Nanobody design against ribosomal protein uS10

The target is uS10, a protein of the small ribosomal subunit. The site combines a helix, the loops on either side of it, and strands from the two ends of the chain.

Target sequence: MAGQKIRIRLKAYDHEAIDASARKIVETVTRTGARVVGPVPLPTEKNVYCVIRSPHKYKDSREHFEMRTHKRLIDILDPTPKTVDALMRIDLPASVDVNIQ

Starting nanobody: QVQLQESGGGLVQAGGSLRLSCAASGTSSRIRLSGWYRQAPGKERELVAGIFSNGTTYYADSVKSRFTISRDNAKNTVYLQMNSLKPEDTAVYYCAALAEGDSLRIYWGQGTQVTVSS

Predicted structure:
Amino acid sequence: MAGQKIRIRLKAYDHEAIDASARKIVETVTRTGARVVGPVPLPTEKNVYCVIRSPHKYKDSREHFEMRTHKRLIDILDPTPKTVDALMRIDLPASVDVNIQ
Amino acid sequence: QVQLQESGGGLVQAGGSLRLSCAASGTSSRIRLSGWYRQAPGKERELVAGIFSNGTTYYADSVKSRFTISRDNAKNTVYLQMNSLKPEDTAVYYCAALAEGDSLRIYWGQGTQVTVSS
């Protein structure tokens, strides 16, 4: 199984949550003997939303707010079956979106 | 929510073969990692095989070369082909999936019994 890699992409609005989740993944994987590269921050995504603040306000009273999507990349090198079992049992908060490739 | 249903278990003689199936329903596009676990009486549930969305597979040493995990994306079904079965393979086999529902967590099937007689 030499040369295999698992790539994990994390996304979250809460930078503390994403960093805690990334650390949990790294610590979990490292205990199984796999090597880890990262977490690497990727460019933050910014989205601006326009909403009407209150039904009793005039229609021209709008507010804008922004949502920043923080991103992290983690590469796991030469994962073992123990690494896979550890990943299967991981529990991460709903606020962190996880893509495993 | 992801719902998993196993099938294909049963009684088989040592040296025989079985194929387990795990059909996923609900939001199966959120499955990040699928696997088969087994639990023999009095023992902890252990990973037997796993498969990632990119098709990469992993096996416990005790089943390597005898078991093959595969996936049919069109049917949202994961298979475990078990060859050269031994009595120590006797266990309840569980399908598992790491999936994003309201959090990223493991989801379990109800299990299917595999009994290998000598």

All structures and outcomes here come from computational prediction, so real binding may differ. Residues are numbered sequentially along each chain, without an antibody numbering scheme.

The starting nanobody's CDR1 lies against the target's C-terminal strand (Asp97 to Gln101) and helix (Pro81 to Arg89). CDR2 reaches the target's Gln4 and Ile6, while CDR3 runs from the helix along the following loop. Every mutation is in the nanobody, and each variant is compared with the reference, the best design up to that point.

The first variant combines Tyr58Ile in CDR2 with Ala96Met in CDR3. Tyr58 hydrogen bonds to the target's Gln4 and rests against its Pro79 and Val84, while Ala96 only grazes its Met88. Predicted affinity falls sharply, and the complex cannot be modelled reliably. Losing the ring and its hydroxyl could be responsible, as could the added bulk at 96.

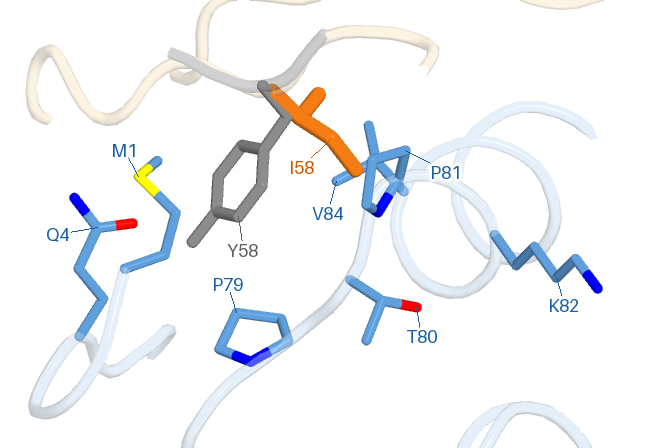
Tyr58Ile laid onto the earlier pose near target Gln4, Pro79 and Val84, with the old side chain gray, the new one orange and target residues blue. In every panel, a dashed line is a polar contact in that particular model; the discussion ignores those that don't recur across predictions.

Phe52Leu and Tyr58His both alter CDR2. Phe52 contacts the target's Ile6, Val84 and Ile100, next to the patch Tyr58 covers. Computed binding goes down. The nanobody adopts a different pose, with Leu52 against target Pro79, Thr80 and Pro81, and His58 against Pro81 and Lys82. Shrinking both aromatics at once may leave too little to hold the original arrangement.

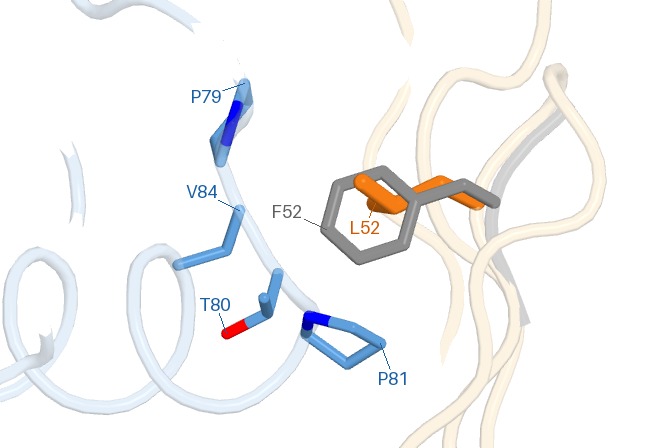
Phe52Leu by target Pro79, Thr80, Pro81 and Val84, with the old binder laid onto the new pose.

Thr56Pro and Tyr59Leu replace CDR2 residues that merely brush the target's Gln4 and Pro81, respectively. The result is a large fall in predicted affinity, with no dependable pose. Such light contacts do not explain it, though proline may distort the loop's backbone.

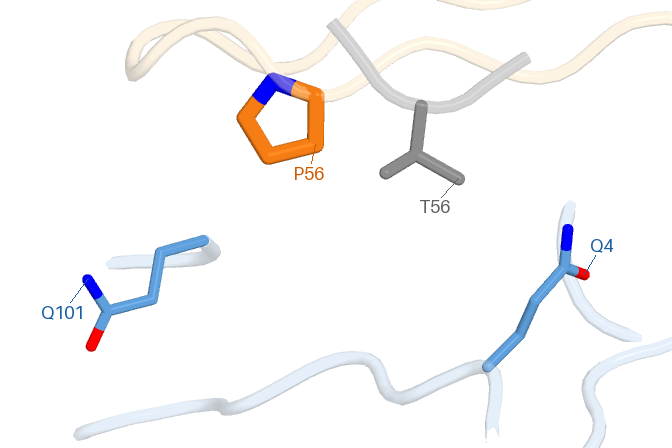
Thr56Pro with target Gln4 and Gln101.

Ile106Trp enlarges a CDR3 residue that leans on the target's Met88. Computed binding goes down steeply, and the model finds no convincing placement for the nanobody. The indole is probably too large for the space beside the helix.

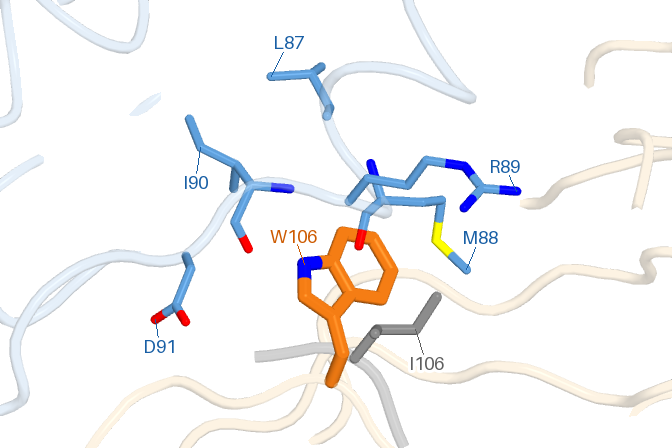
Ile106Trp laid onto the earlier pose, near target Met88 and its neighbours from Leu87 to Asp91.

Tyr58Trp comes paired with Glu100Gln. Tyr58 still spans the target's Gln4, Pro79 and Val84. In CDR3, Glu100 hydrogen bonds to the backbone of target Val98 but sits close to the like charge of Asp97. Predicted affinity rises, and this variant becomes the reference. Trp58 lies against target Thr80, Pro81 and Val84, and Gln100 bonds to the backbone of Val96 and Val98. The nanobody's Arg32 gains a salt bridge to target Asp97, and its Thr57 a backbone hydrogen bond to Gln4. Relief of charge repulsion and a broader ring are both plausible causes.

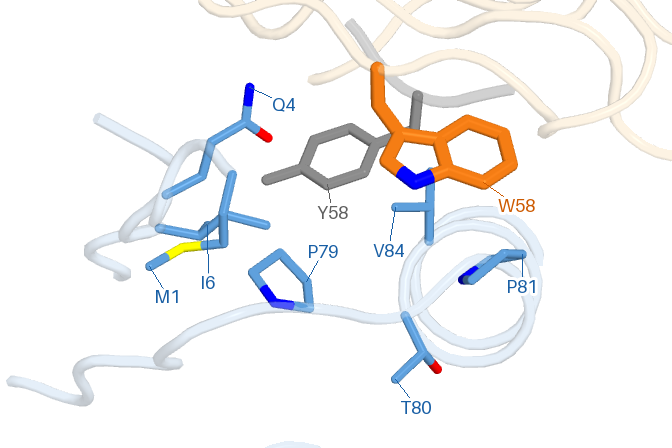
Tyr58Trp among target Gln4, Ile6, Pro79, Thr80, Pro81 and Val84.

Leu98Phe changes a CDR3 residue nestled against the target's Met88 and Ile90. Computed binding goes down by a wide margin, leaving no trustworthy pose. This hydrophobic spot seems to depend on shape, and a rigid ring may not fit it.

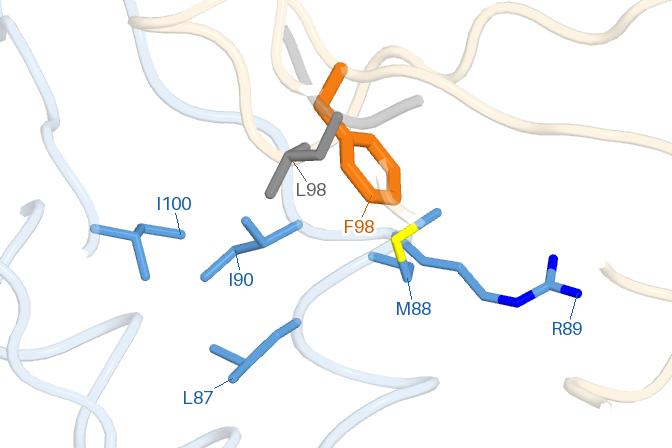
Leu98Phe laid onto the earlier pose, near target Leu87, Met88, Ile90 and Ile100.

Ser29Ala and Arg32Phe are both in CDR1. Ser29 has no consistent contact, whereas Arg32 pairs with the target's Asp97, bonds to its Val98 backbone and touches its Ile100. Predicted affinity rises, and both mutations enter the reference. Phe32 lies along target Val98, Asn99 and Ile100, while the nanobody's Arg30 takes up the bond to Val98 and also pairs with Asp97. The ring likely covers the strand while Arg30 supplies the polar contacts, although a contribution from Ala29, still without a steady contact, cannot be excluded.

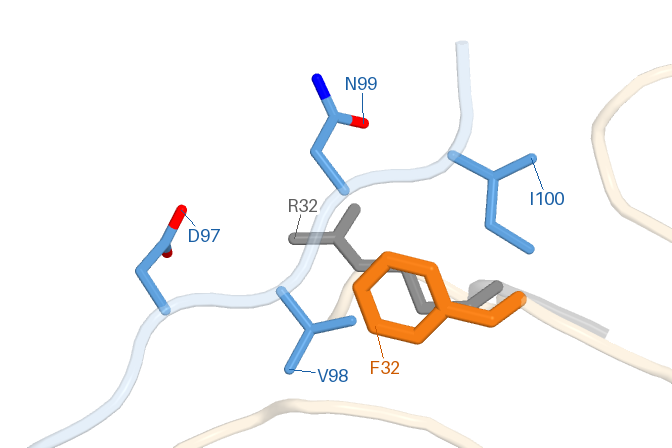
Arg32Phe beside target Asp97, Val98, Asn99 and Ile100.

Ser103Met and Leu104Tyr change adjacent CDR3 residues. Ser103 touches the target's Pro93 and Ala94, and Leu104 meets its Leu92 through both side-chain contact and a backbone-to-backbone hydrogen bond. Computed binding goes far down. Tyr104 keeps those contacts and reaches target Val98, but Met103 hardly meets Ala94, and the nanobody's Gln100 loses its bond to Val98. The extra bulk may unsettle the loop.

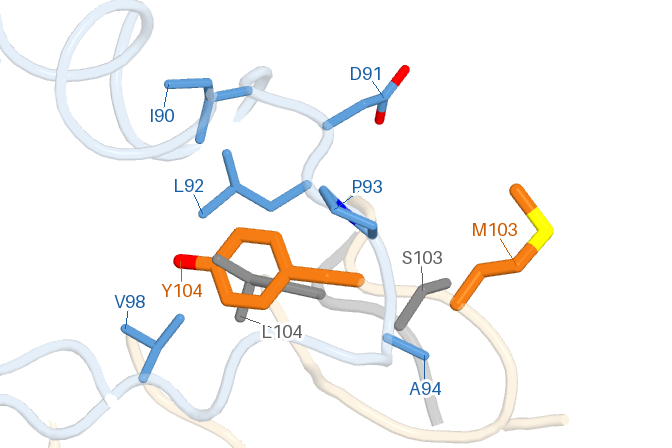
Leu104Tyr and Ser103Met near target Leu92, Pro93, Ala94 and Val98.

Arg30Thr is tried with Phe52Trp. Arg30 holds the target's Asp97 and Val98 backbone, and Phe52 now sits against its Ile6, Val84 and Leu87. Predicted affinity falls heavily. Thr30 makes no lasting contact. Trp52 touches target Ile6, Leu87 and Ile100, and the nanobody's Leu33 loses Leu87. The missing salt bridge and crowding by the indole are both possible reasons.

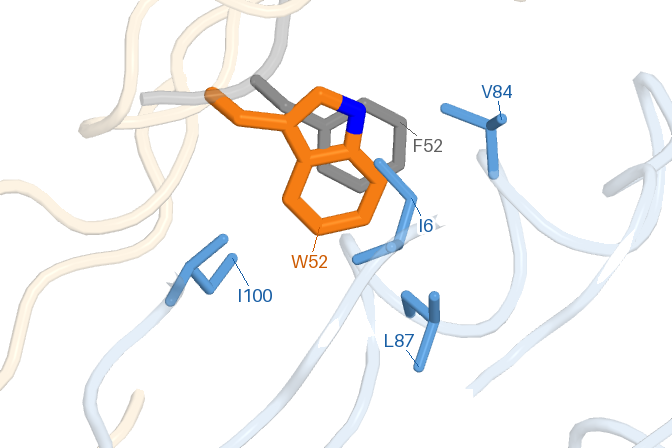
Phe52Trp with target Ile6, Val84, Leu87 and Ile100.

Phe32Tyr adds a hydroxyl to the ring that covers the target's Val98, Asn99 and Ile100. Small as the change is, computed binding goes down sharply. Tyr32 keeps those contacts and hydrogen bonds to the Val98 backbone, but the nanobody's Arg30 loses its own bond there, and Gln100 loses its bond to target Val96. The hydroxyl appears to compete for backbone that is already satisfied, so a new hydrogen bond need not be a net gain.

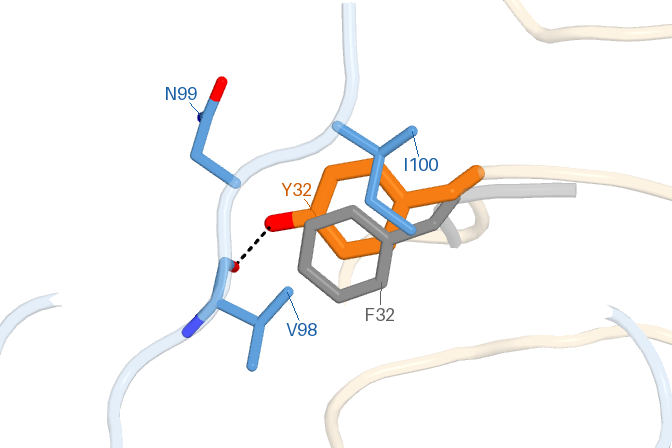
Phe32Tyr along target Val98, Asn99 and Ile100.

Leu104Met puts an unbranched side chain at the contact with the target's Leu92. Predicted affinity falls. Met104 keeps the backbone bond and also touches target Val98, yet the nanobody's Gln100 loses its bond to Val98 and Ser103 leaves Ala94. Leucine's compact shape may position its neighbours better.

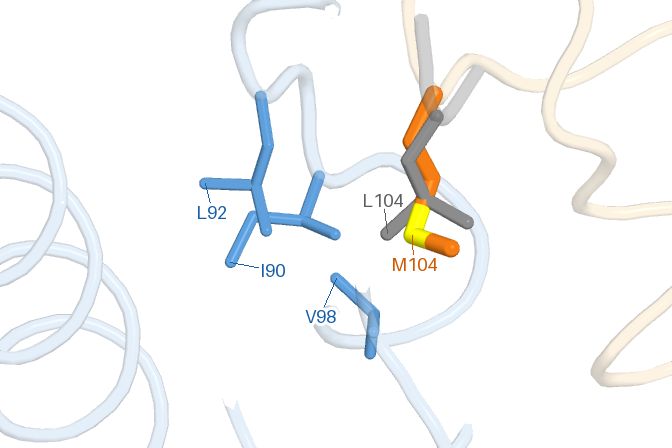
Leu104Met near target Ile90, Leu92 and Val98.

Arg30Ile and Leu104Phe replace the partners of the target's Asp97 and Leu92, respectively. Computed binding goes down a long way. Ile30 has no stable contact. Phe104 touches target Ile90, Leu92 and Val98 and keeps the backbone bond, but the nanobody's Ser103 comes away from Pro93 and Ala94. Either the lost arginine or a displaced CDR3 could account for this.

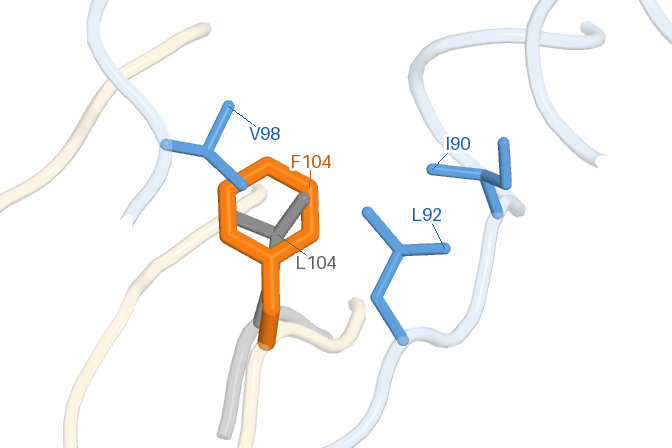
Leu104Phe near target Ile90, Leu92 and Val98.

Phe32Asp and Gln100Leu alter the ring lying along the target's C-terminal strand and the amide bonded to its Val96 and Val98 backbone. Predicted affinity falls steeply, and no reliable complex emerges. Aspartate would bring negative charge near target Asp97, and leucine's side chain cannot form hydrogen bonds, so either could be at fault.

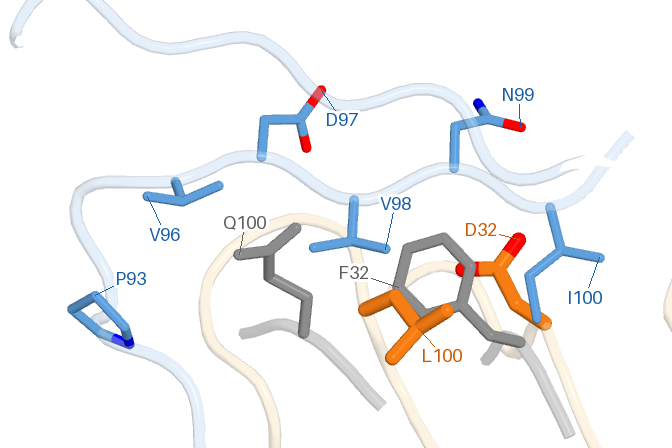
Gln100Leu and Phe32Asp beside the target stretch from Val96 to Ile100.

Leu98Met returns to the residue against the target's Met88 and Ile90. Computed binding goes down greatly, even though Met98 retains both contacts and adds target Leu87. The contacts do not explain the loss, but together with the phenylalanine result it suggests a preference for leucine's branched shape.

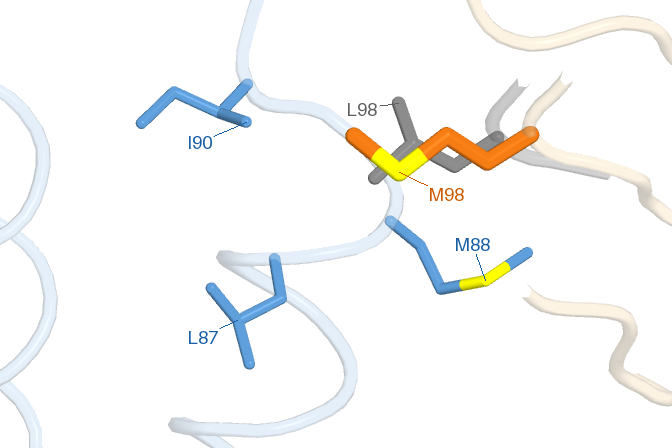
Leu98Met with target Leu87, Met88 and Ile90.

Thr57Tyr changes a CDR2 residue that only skims the target's Gln4. Predicted affinity is essentially unchanged, and the reference stands. Tyr57 just brushes target Met1, so this side chain probably lies outside the main interface.

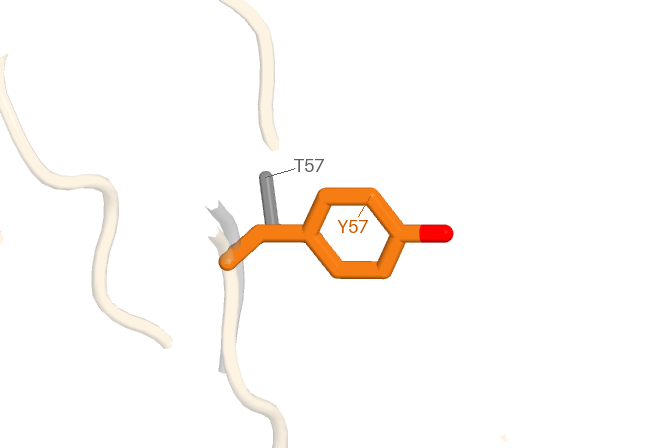
Thr57Tyr, with no target residue close enough to be drawn.

Phe52Leu is now made alone, removing the ring that contacts the target's Ile6, Val84 and Leu87. Computed binding goes up substantially, and the variant becomes the reference. Leu52 touches target Gln101 instead, the nanobody's Leu98 trades Ile90 for Leu87, and its Thr56 leaves Ile6. These contacts do not readily explain the gain, though a smaller residue may let the surfaces settle together. The same mutation accompanied a fall in predicted affinity when paired with His58 in the starting design, so its value may depend on Trp58 or the other intervening changes.

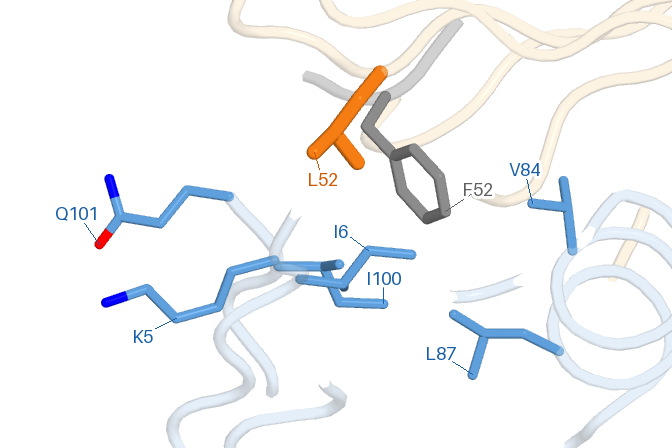
Phe52Leu among target Ile6, Val84, Leu87, Ile100 and Gln101.

Ser103Lys places a positive charge at the residue touching the target's Pro93 and Ala94. Predicted affinity stays about level, and the mutation is not kept. Lys103 forms a salt bridge with target Asp91 and contacts Leu92 and Ala94. An ion pair at the rim may gain little over leaving both charges in water.

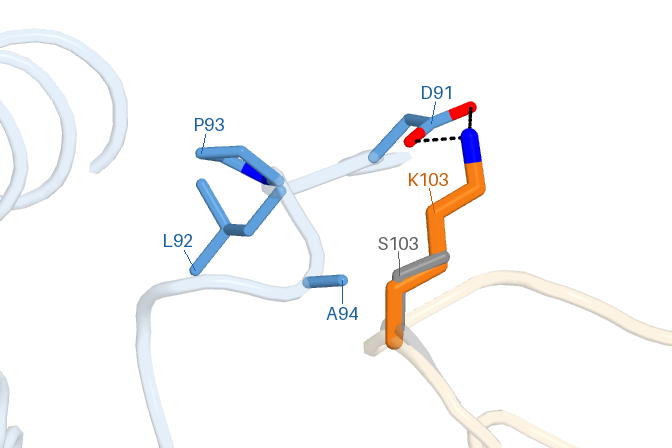
Ser103Lys near target Asp91, Leu92, Pro93 and Ala94.

Leu33Ile is combined with Trp58Tyr. Leu33, in CDR1, contacts the target's Val84, Leu87 and Met88. Trp58 by now hydrogen bonds to target Gln4 and the Pro79 backbone while covering Ile6, Pro79 and Val84. Computed binding hardly moves, so the reference is retained. Ile33 touches only Met88, Tyr58 rests against Gln4, Pro79 and Val84, and the nanobody's Leu52 shifts from target Gln101 to Ile6. Similar side chains seem to be accommodated by local adjustment.

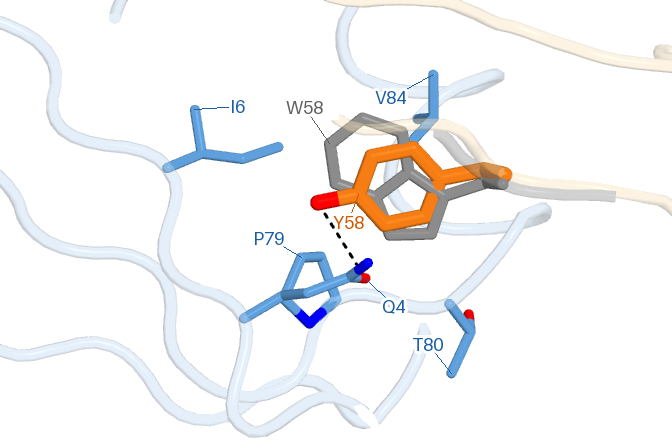
Trp58Tyr with target Gln4, Ile6, Pro79, Thr80 and Val84.

Leu33Phe introduces a ring at that same contact with the target's Val84, Leu87 and Met88. There is a large fall in predicted affinity. The pose changes, and Phe33 meets target Pro81, Val84 and Met88. The ring is probably too bulky to sit against the helix as the aliphatic residues do.

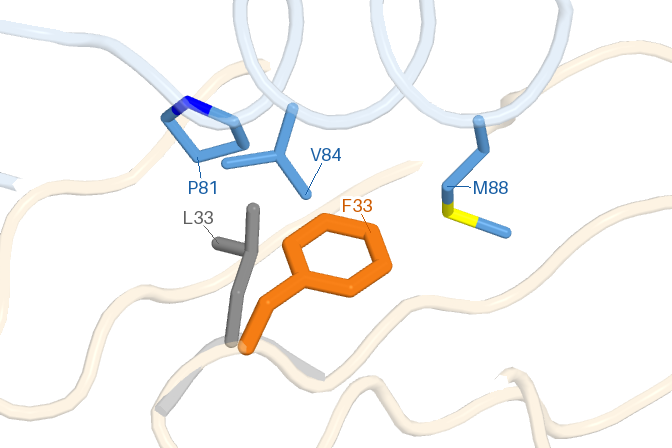
Leu33Phe by target Pro81, Val84 and Met88, with the old binder laid onto the new pose.

The best design overall carries Ser29Ala, Arg32Phe, Phe52Leu, Tyr58Trp and Glu100Gln. Its computed binding is far above that of the starting nanobody, and its interface is predicted with confidence.

Final nanobody: QVQLQESGGGLVQAGGSLRLSCAASGTSARIFLSGWYRQAPGKERELVAGILSNGTTWYADSVKSRFTISRDNAKNTVYLQMNSLKPEDTAVYYCAALAQGDSLRIYWGQGTQVTVSS

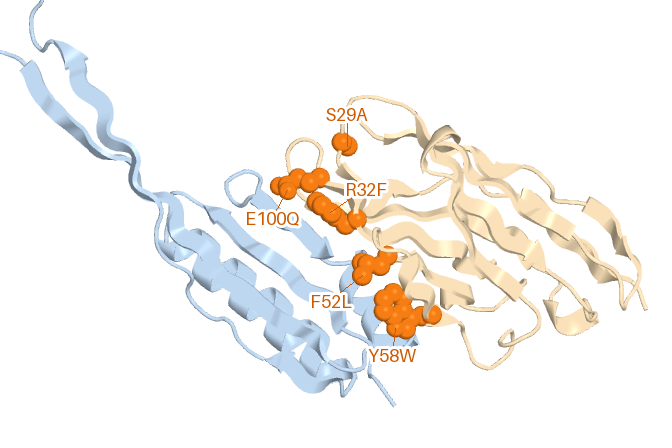
The whole final complex, with the target pale blue, the binder pale orange and side chains that differ from the start as orange spheres.

The predictions favor medium-sized aliphatic residues against the target's hydrophobic helix face of Val84, Leu87 and Met88, supplied by the nanobody's Leu33, Leu98 and Ile106. Aromatics at any of these positions are strongly disfavored, as is methionine at 98. Framework Tyr37 and Leu47 also meet the helix, with Tyr37 bonded to target Asp85, but neither was varied.

Along the target's C-terminal strand, the favored arrangement is Arg30 paired with target Asp97, a hydroxyl-free Phe32 over Val98 to Ile100, and neutral Gln100 bonding to the backbone. Acidic residues near Asp97 are best avoided, although the evidence for this and for Arg30 comes from paired mutations. Leucine is preferred at nanobody position 104, against target Leu92. In CDR2, the predictions favor tryptophan or tyrosine at 58, over target Pro79 and Val84, with the smaller leucine beside it at 52. Positions 57 and 103 accept tyrosine and lysine, respectively, without predicted benefit. Extra contacts alone are a poor guide on this target, especially when they disturb a neighbour's hydrogen bond to the strand.